The target was endodeoxyribonuclease RusA from Leptospirillum ferriphilum.

Target sequence: MIRFFVAGTPIPKGRPRMTRTGHAYTPQKTRTYESKLAFFGSREMTGKPPLECPLQVDLMVVLPIPESWSRKKKAEALACKILPTGRKDLDNFVKILDGLNGIVWKDDGQICALSARKVYGEIPGLHIVIEEYLS

Starting minibinder sequence: MFELIDKDEDYGLSILELKHKKEDFSLFVFKYEGEYAVLLEKNGEYRKITKEERKEYHDEVIEIIKKYLQ

The predicted pose of the binder on its target:
């Protein structure tokens, strides 16, 4: 089991862009966030090679509670009575896991089971749990 | 022969993105909990640098660390 946390407001994967010469590139904000994911994933591997087995992955996206909300509404968000339903689609956060390719796993095609959720919390970030998918 | 593209700092993690001026790859230099690490990124994939790459880039990366990271 591999488990780690990436602190800071999660940034969903932006759409790849093309240069005039046809090179694909990832917008700057996404590149920086993916590098954080790669760094913490690499630390957790402790020098071990990327996993090659079938995997199950659990992702929890913790988004910051808006500062403009009332004390009551903030408390409801912390109690999961209010959940994030805005523009930041969960599937785009799942795509940020590409930063772990070659670090934690060889290819994300190894992911045979995936659960993901997003919530509000006091400490924004990504909680990631990776386990071998055993039969 | 690296160009500094970005510097970021958040939650005790400092990051430099260094793009190679001639070849199509970047180095990401991290400072966290008093330790340094370097990852090579090419076409969206990350990996640790090899011992040969570490020797090749060492002096320039150290000078960049001294200039932009403490």
């Amino acid at each position: 089991m591999i488990r780690f946390f990436v602190a800071g407001t999660p940034i969903p994967k932006g759409r790849p862009r093309m240069t005039r010469t046809g090179h694909a590139y990832t917008p700057q904000k996404t590149r920086t966030y993916e590098s954080k994911l790669a760094f913490f994933g690499s630390r957790e591997m402790t020098g071990k090679p990327p996993l090659e087995c079938p995997l199950q992955v659990d992702l929890m996206v913790v988004l910051p509670i808006p500062e403009s909300w009332s004390r009551k509404k903030k408390a409801e968000a912390l109690a999961c009575k209010i959940l994030p339903t805005g523009r930041k689609d969960l599937d785009n956060f799942v795509k940020i896991l590409d930063g772990l390719n070659g670090i934690v796993w060889k290819d994300d095609g190894q992911i045979c089971a995936l659960s993901a959720r997003k919530v509000y919390g006091e400490i924004p970030g990504l909680h990631i749990v990776i386990e071998e998918y055993l039969s | 022969m690296f160009e500094l593209i970005d510097k970021d700092e958040d939650y005790g993690l400092s990051i430099l993105e260094l793009k190679h001026k001639k070849e199509d790859f970047s180095l990401f230099v991290f400072k966290y909990e008093g330790e340094y690490a370097v990852l090579l990124e090419k076409n969206g994939e990350y990996r640790k640098i090899t011992k040969e790459e570490r020797k090749e880039y060492h002096d320039e990366v150290i000078e960049i660390i001294k200039k932009y990271l403490q």

All structures and binding outcomes described here were computed, and none was measured.

The first mutant, p.Tyr46Ser, left predicted binding unchanged. On the binder's fifth strand, Tyr46 had lain against target Glu34, Ser35, Ala38, Gly99 and Ile103 and hydrogen-bonded to the backbone of Arg31. Serine only grazed target Ala38, Asn101 and Ile103, and the contacts did not explain why so large a loss was tolerated. The starting design remained the reference, the best design so far and the basis for the next edit.

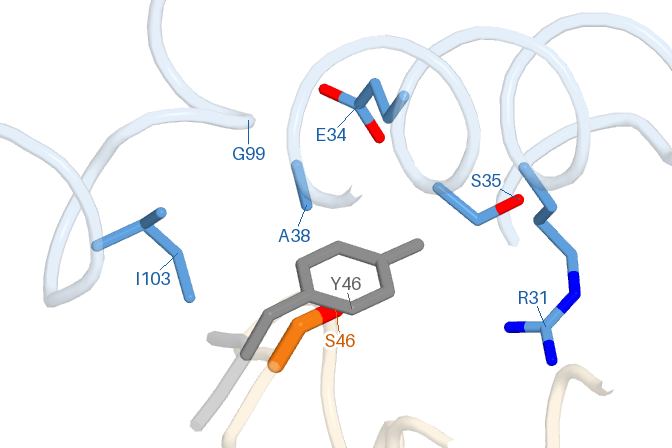
The site of p.Tyr46Ser, with the old side chain in gray, the new one in orange, and target residues including Arg31, Ala38 and Ile103 in blue. Each close-up shows one of several predicted models, with close polar atoms joined by dashes; the description keeps to bonds found in a majority of the models.

With p.Tyr46Phe, predicted binding improved, and this mutant became the reference. Phenylalanine kept the contacts with target Glu34, Ser35, Ala38 and Ile103 but gave up Gly99 and the hydrogen bond, while binder Phe28 gained contact with target Arg31. The hydroxyl may have cost more to strip of water than its hydrogen bond repaid.

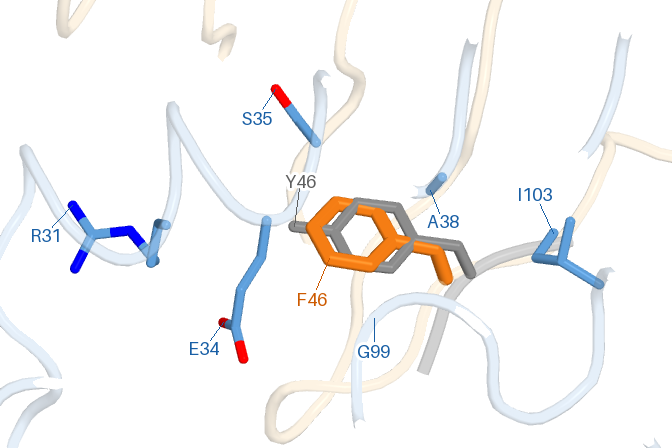
The edit p.Tyr46Phe beside target Glu34, Ser35, Ala38 and Ile103.

The edit p.Ile15Val made no appreciable difference in silico and was not kept. Either side chain on the second strand rested against target Lys36, so the extra carbon of isoleucine seemed dispensable. Binder Asp10 lost its salt bridge to that lysine without evident cost.

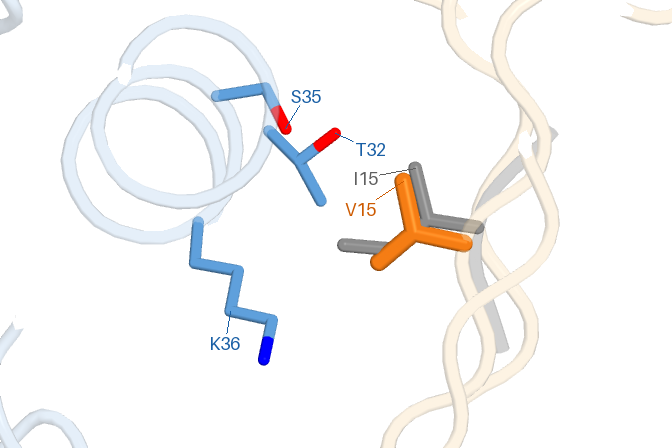
The edit p.Ile15Val with target Thr32, Ser35 and Lys36.

Predicted binding was also unchanged for p.Phe28Trp + p.Leu39Tyr, and the reference stood. On the third strand, tryptophan added target Thr32 to the existing contacts with Arg31 and Ser35. On the fourth, tyrosine exchanged target Ala38 for Phe39 and Ser42, hydrogen-bonding to the latter. Among other shifts, binder Asp8 and Asp10 lost their salt bridges to target Lys36, so gains and losses may have cancelled.

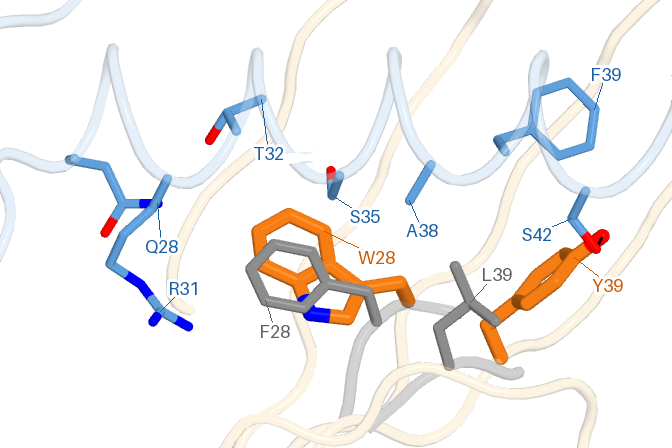
The edits p.Phe28Trp + p.Leu39Tyr with target Arg31, Thr32, Ser35, Phe39 and Ser42.

The mutant p.Phe46Tyr + p.Lys48Val underperformed the reference in silico. Tyr46 recovered its hydrogen bond to the backbone of target Arg31, and binder Phe28 lost touch with that residue. The binder's loop residue Lys48 had only brushed target Ser42 and Gly47, and valine made no lasting contact. Undoing the earlier gain at position 46 could account for the result, although a contribution from valine could not be excluded.

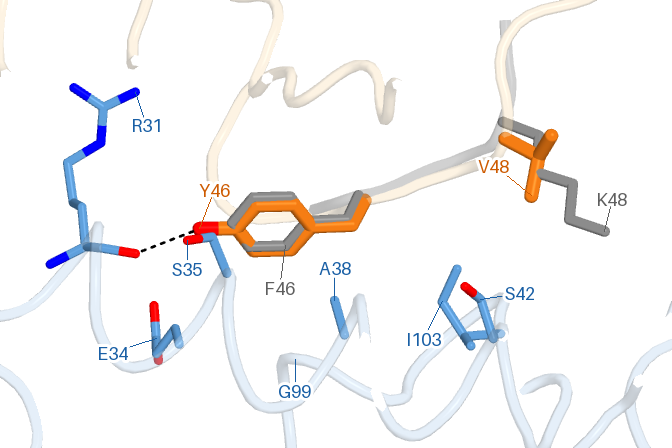
The edits p.Phe46Tyr + p.Lys48Val with target Arg31, Ala38, Ser42 and Ile103.

Next came p.Lys48Arg, which left predicted binding where it was. Arginine preserved the positive charge and settled against target Gly47, which lysine had only skimmed. That closer loop contact apparently counted for little, and the reference kept its lysine.

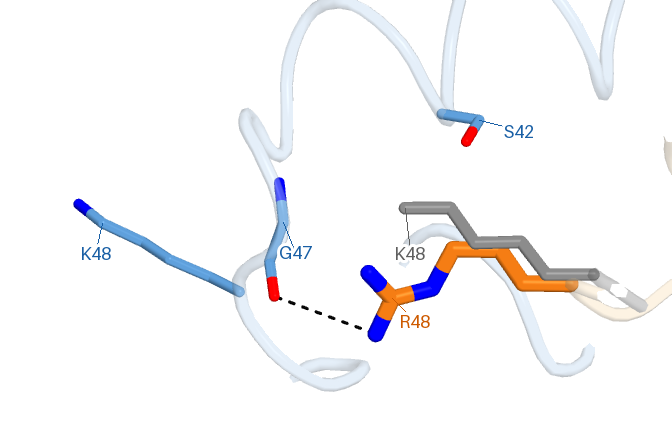
The binder edit p.Lys48Arg near the target's Ser42, Gly47 and Lys48.

With p.Phe30Trp, predicted binding was sharply reduced. Phe30, on the binder's third strand, had sat against Ser35 and Phe39 on a target helix. The mutant could not be placed on the target with confidence, so there were no new contacts to interpret. A plausible inference was that the site fitted a phenyl ring closely and could not accommodate the larger indole.

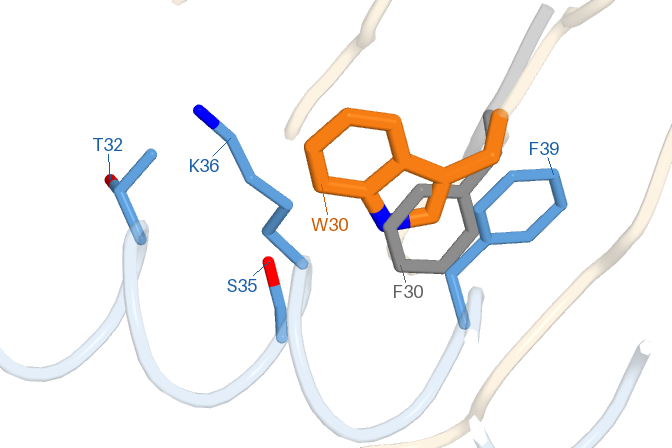
The edit p.Phe30Trp with target Thr32, Ser35, Lys36 and Phe39.

The pair p.Phe28Tyr + p.Tyr32Asp reduced predicted binding. Tyr28 touched target Arg31 and Ser35 just as phenylalanine had. Further along the third strand, Tyr32 had covered target Phe39, Phe40 and Arg43, whereas aspartate kept Phe39, lost Phe40 and formed a salt bridge with Arg43. Binder Asp8, Glu17 and Glu33 meanwhile lost their respective salt bridges to target Lys36, Arg31 and Arg43. Putting a charge in place of a ring beside an aromatic patch seemed the likelier cause, but neither edit was tested alone.

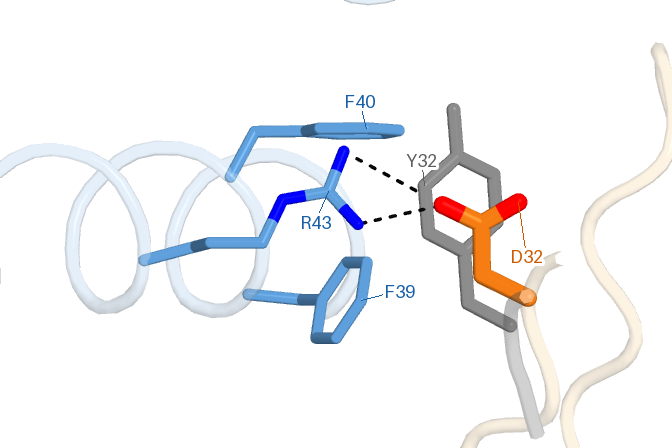
The p.Tyr32Asp edit with target Phe39, Phe40 and Arg43.

The mutant p.Asp6His outperformed the reference in silico and replaced it, carrying Phe46 forward. On the first strand, Asp6 had touched target Gln28 and hydrogen-bonded to Thr32. Histidine lay against Gln28 and hydrogen-bonded to it instead, while binder Phe28 lost contact with target Arg31. A largely neutral ring able to both pack and hydrogen-bond may have suited this polar end of the helix better than a carboxylate.

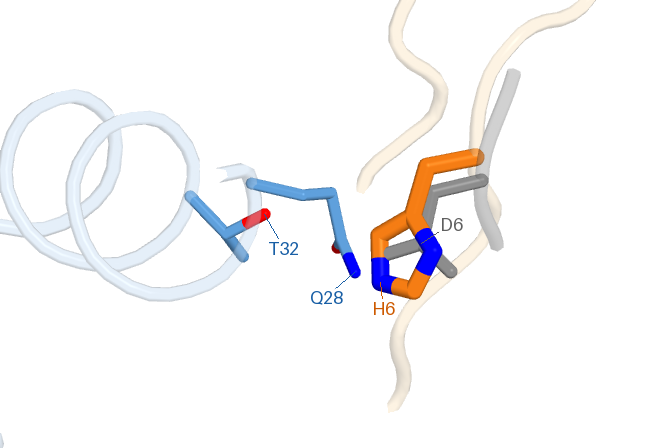
The edit p.Asp6His beside target Gln28 and Thr32.

Tried alone on this new reference, p.Phe28Trp left predicted binding unchanged. Phenylalanine had contacted only target Ser35, and tryptophan reached Arg31 and Thr32 as well, although binder Asp8 lost its salt bridge to target Lys36. Position 28 evidently had room for an indole but drew no net benefit from it.

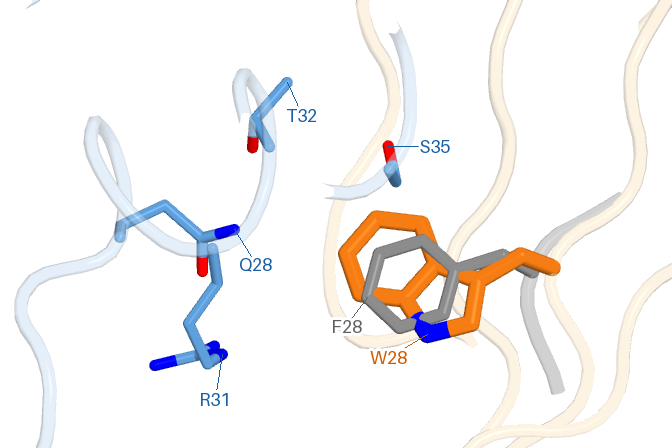
The edit p.Phe28Trp with target Gln28, Arg31, Thr32 and Ser35.

The mutant p.Ser26Phe performed on a par with the reference in silico and was not retained. Serine on the third strand had made no persistent contact, whereas phenylalanine leaned on target Arg31. Binder Glu41 also formed a salt bridge with that arginine, and binder Glu45 met target Gly102. These additions may have been too exposed to solvent to matter.

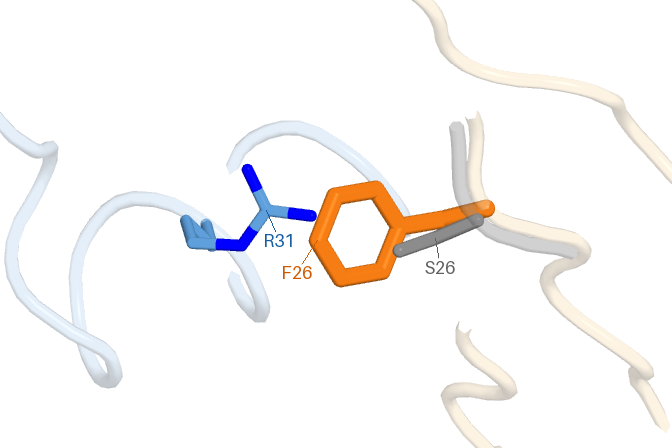
The edit p.Ser26Phe next to target Arg31.

Predicted binding was reduced by p.Phe28Asn + p.Phe46Gln. Both amides hydrogen-bonded to target Ser35, and Gln46 still touched Ala38, but the contacts Phe46 had made with target Glu34 and Ile103 disappeared. New polar interactions, here and elsewhere, apparently did not make up for the loss of both rings. Since serine had earlier been tolerated in place of Tyr46, the loss could not simply be assigned to that position.

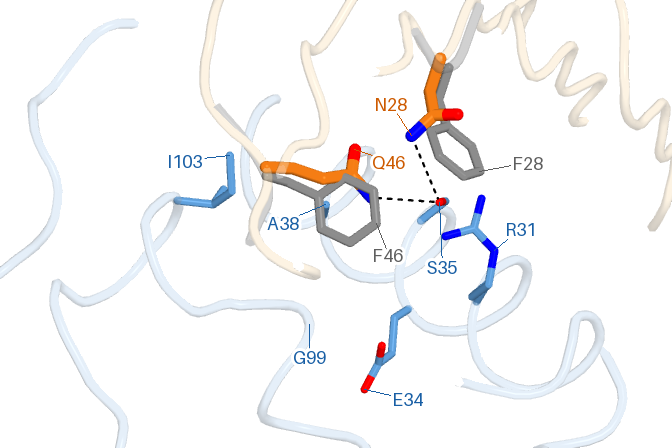
The edits p.Phe28Asn + p.Phe46Gln with target Glu34, Ser35, Ala38 and Ile103.

For p.Tyr11Asn, predicted binding held steady. In the loop after the binder's first strand, tyrosine had rested on target Ala7 and Gly8, and asparagine retained only Ala7. The ring seemed to contribute little, though with no gain from replacing it, it stayed in the reference.

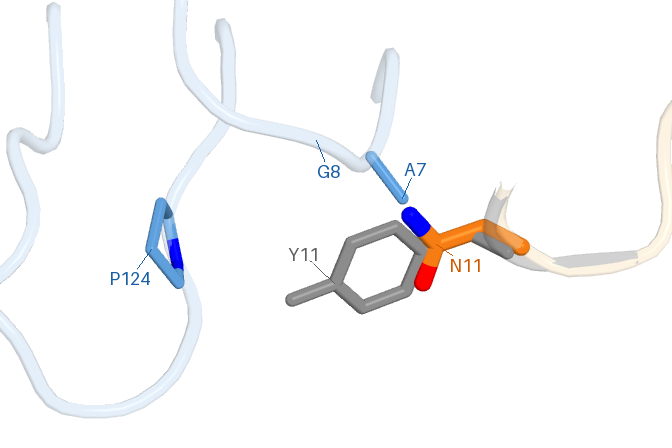
The edit p.Tyr11Asn with target Ala7, Gly8 and Pro124.

The edit p.Ala37Ser was likewise neutral in silico and was set aside. Alanine on the fourth strand had nestled against target Phe39, which serine scarcely reached. Binder Leu13, Phe30 and Tyr32 also surrounded that ring and probably supplied most of its burial.

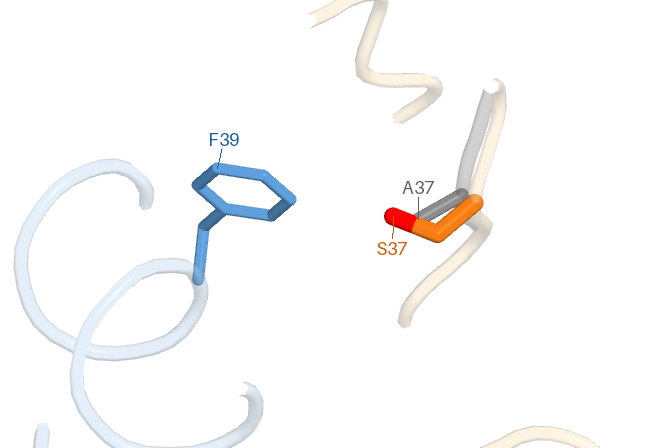
The edit p.Ala37Ser beside target Phe39.

With p.Glu41Tyr + p.Glu45Arg, predicted binding improved, and both edits joined His6 and Phe46 in the reference. Neither glutamate had held a stable contact in the preceding reference. Tyr41, on the fourth strand, now hydrogen-bonded to target Thr26 and lay against Arg31. Arg45, on the fifth, touched target Asn101, hydrogen-bonded to the backbone of Lys106 and formed a salt bridge with Asp107. Extending the interface onto these target loops was a plausible source of the gain, but this mutant could not apportion it between the edits.

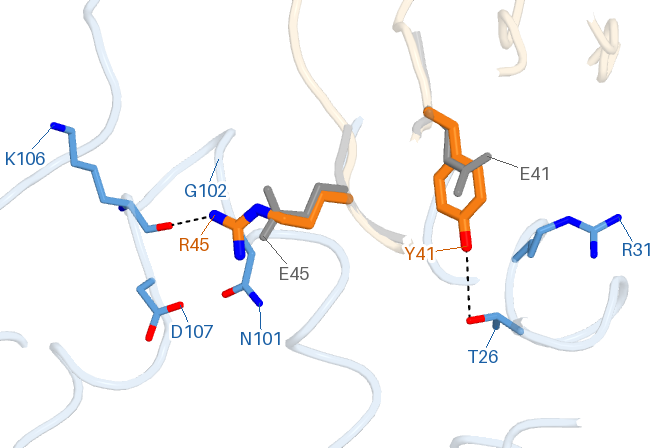
The edits p.Glu41Tyr + p.Glu45Arg with target Thr26, Arg31, Asn101, Lys106 and Asp107.

The next mutant, p.Arg45Met, matched the reference in silico. Methionine stayed against target Asn101 but lost the hydrogen bond to Lys106 and the salt bridge to Asp107. However attractive those interactions looked, they appeared unnecessary for the predicted gain.

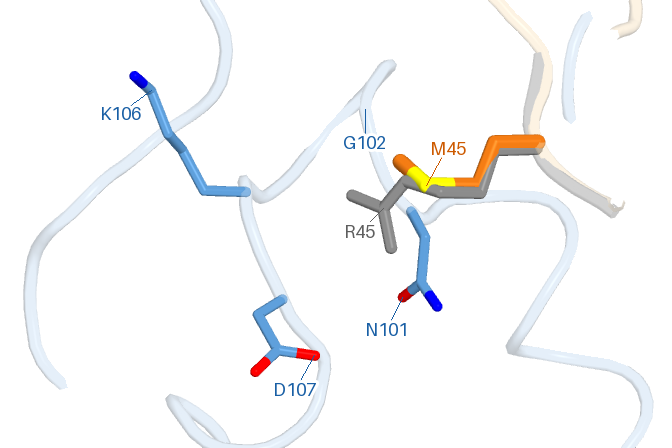
The edit p.Arg45Met with target Asn101, Gly102, Lys106 and Asp107.

Predicted binding was again unchanged with p.Arg45Thr, so arginine stayed. Threonine also kept only the contact with target Asn101, suggesting that neither length nor positive charge was required. The earlier improvement could have come from Tyr41, from touching Asn101, or from removing a glutamate near the acidic target Asp107.

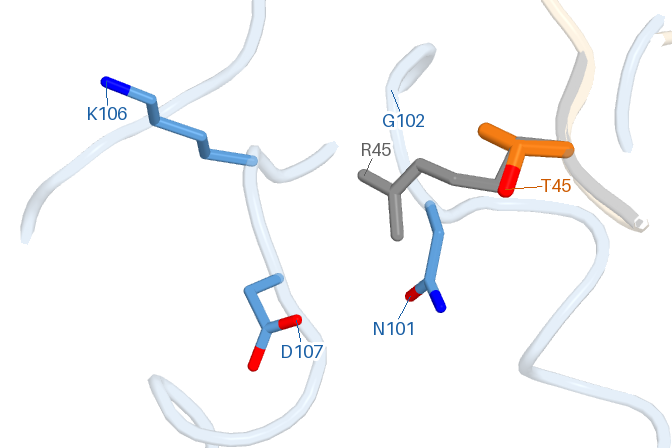
The edit p.Arg45Thr near target Asn101, Gly102, Lys106 and Asp107.

The edit p.Glu56Leu had no discernible effect on predicted binding and was not adopted. Position 56 lay in the binder's helix, where neither glutamate nor leucine engaged the target, consistent with an interface built from the binder's sheet and loops.

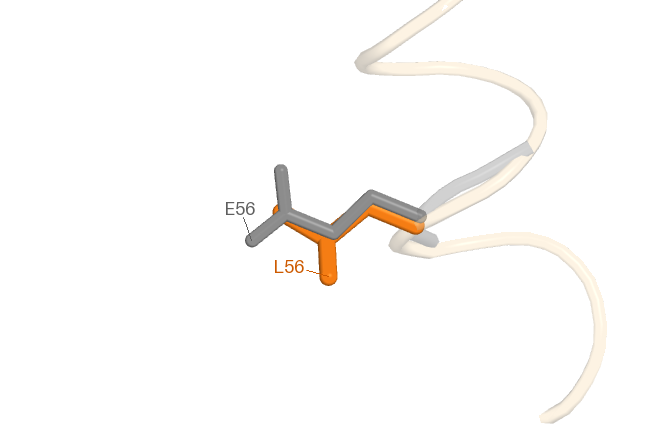
The edit p.Glu56Leu, with no target residue near enough to be drawn.

The mutant p.Phe28Trp + p.Phe30Val underperformed the reference in silico by a wide margin. Trp28 again spread from target Ser35 to Arg31 and Thr32, while Val30 kept target Phe39 but lost Ser35. Binder Leu13 also came away from Phe39, and the salt bridges from binder Asp8 and Glu33 to target Lys36 and Arg43 were lost. Because p.Phe28Trp alone had been neutral, valine was the likely cause, perhaps by leaving the centre of the interface underfilled.

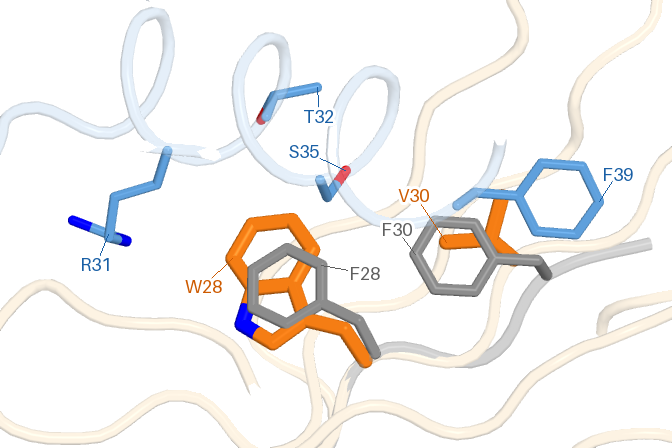
The edits p.Phe28Trp + p.Phe30Val with target Arg31, Thr32, Ser35 and Phe39.

The best design overall was therefore p.Asp6His + p.Glu41Tyr + p.Glu45Arg + p.Tyr46Phe. It far outperformed the starting design in silico, and its interface was modelled with confidence.

Final sequence: MFELIHKDEDYGLSILELKHKKEDFSLFVFKYEGEYAVLLYKNGRFRKITKEERKEYHDEVIEIIKKYLQ

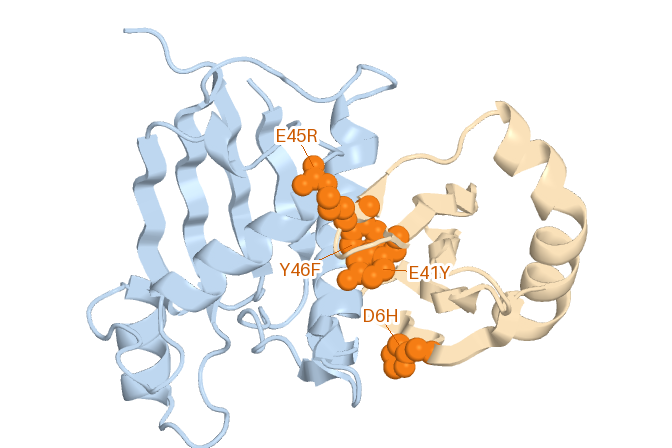
The whole final complex, with the target in pale blue, the binder in pale orange and the side chains that differ from the start as orange spheres.

Taken together, the predictions favored a binder sheet that laid hydrophobic side chains along the target helix bearing Ser35, Ala38, Phe39 and Phe40. Binder position 30 appeared the most demanding, with phenylalanine preferred and the mutants carrying a larger or smaller residue faring much worse. Phenylalanine was favored over tyrosine at 46, either phenylalanine or tryptophan served at 28, and Leu13 and Tyr32 covered the target's aromatic patch. Around this core, the predictions favored histidine at 6, facing target Gln28, and tyrosine at 41, facing target Thr26 and Arg31, in combination with arginine, methionine or threonine at 45.

Acidic binder residues at 8, 10, 17 and 33 complemented target Lys36, Arg31 and Arg43, although the bridges to Lys36 could be lost without a net predicted penalty. Extra contacts from binder positions 26 and 48 brought no computed benefit. The changes to avoid, on these predictions, were resizing Phe30 and, judging from paired edits only, trading the rings at 28, 32 and 46 for polar or charged side chains, even when these offered a new hydrogen bond or salt bridge.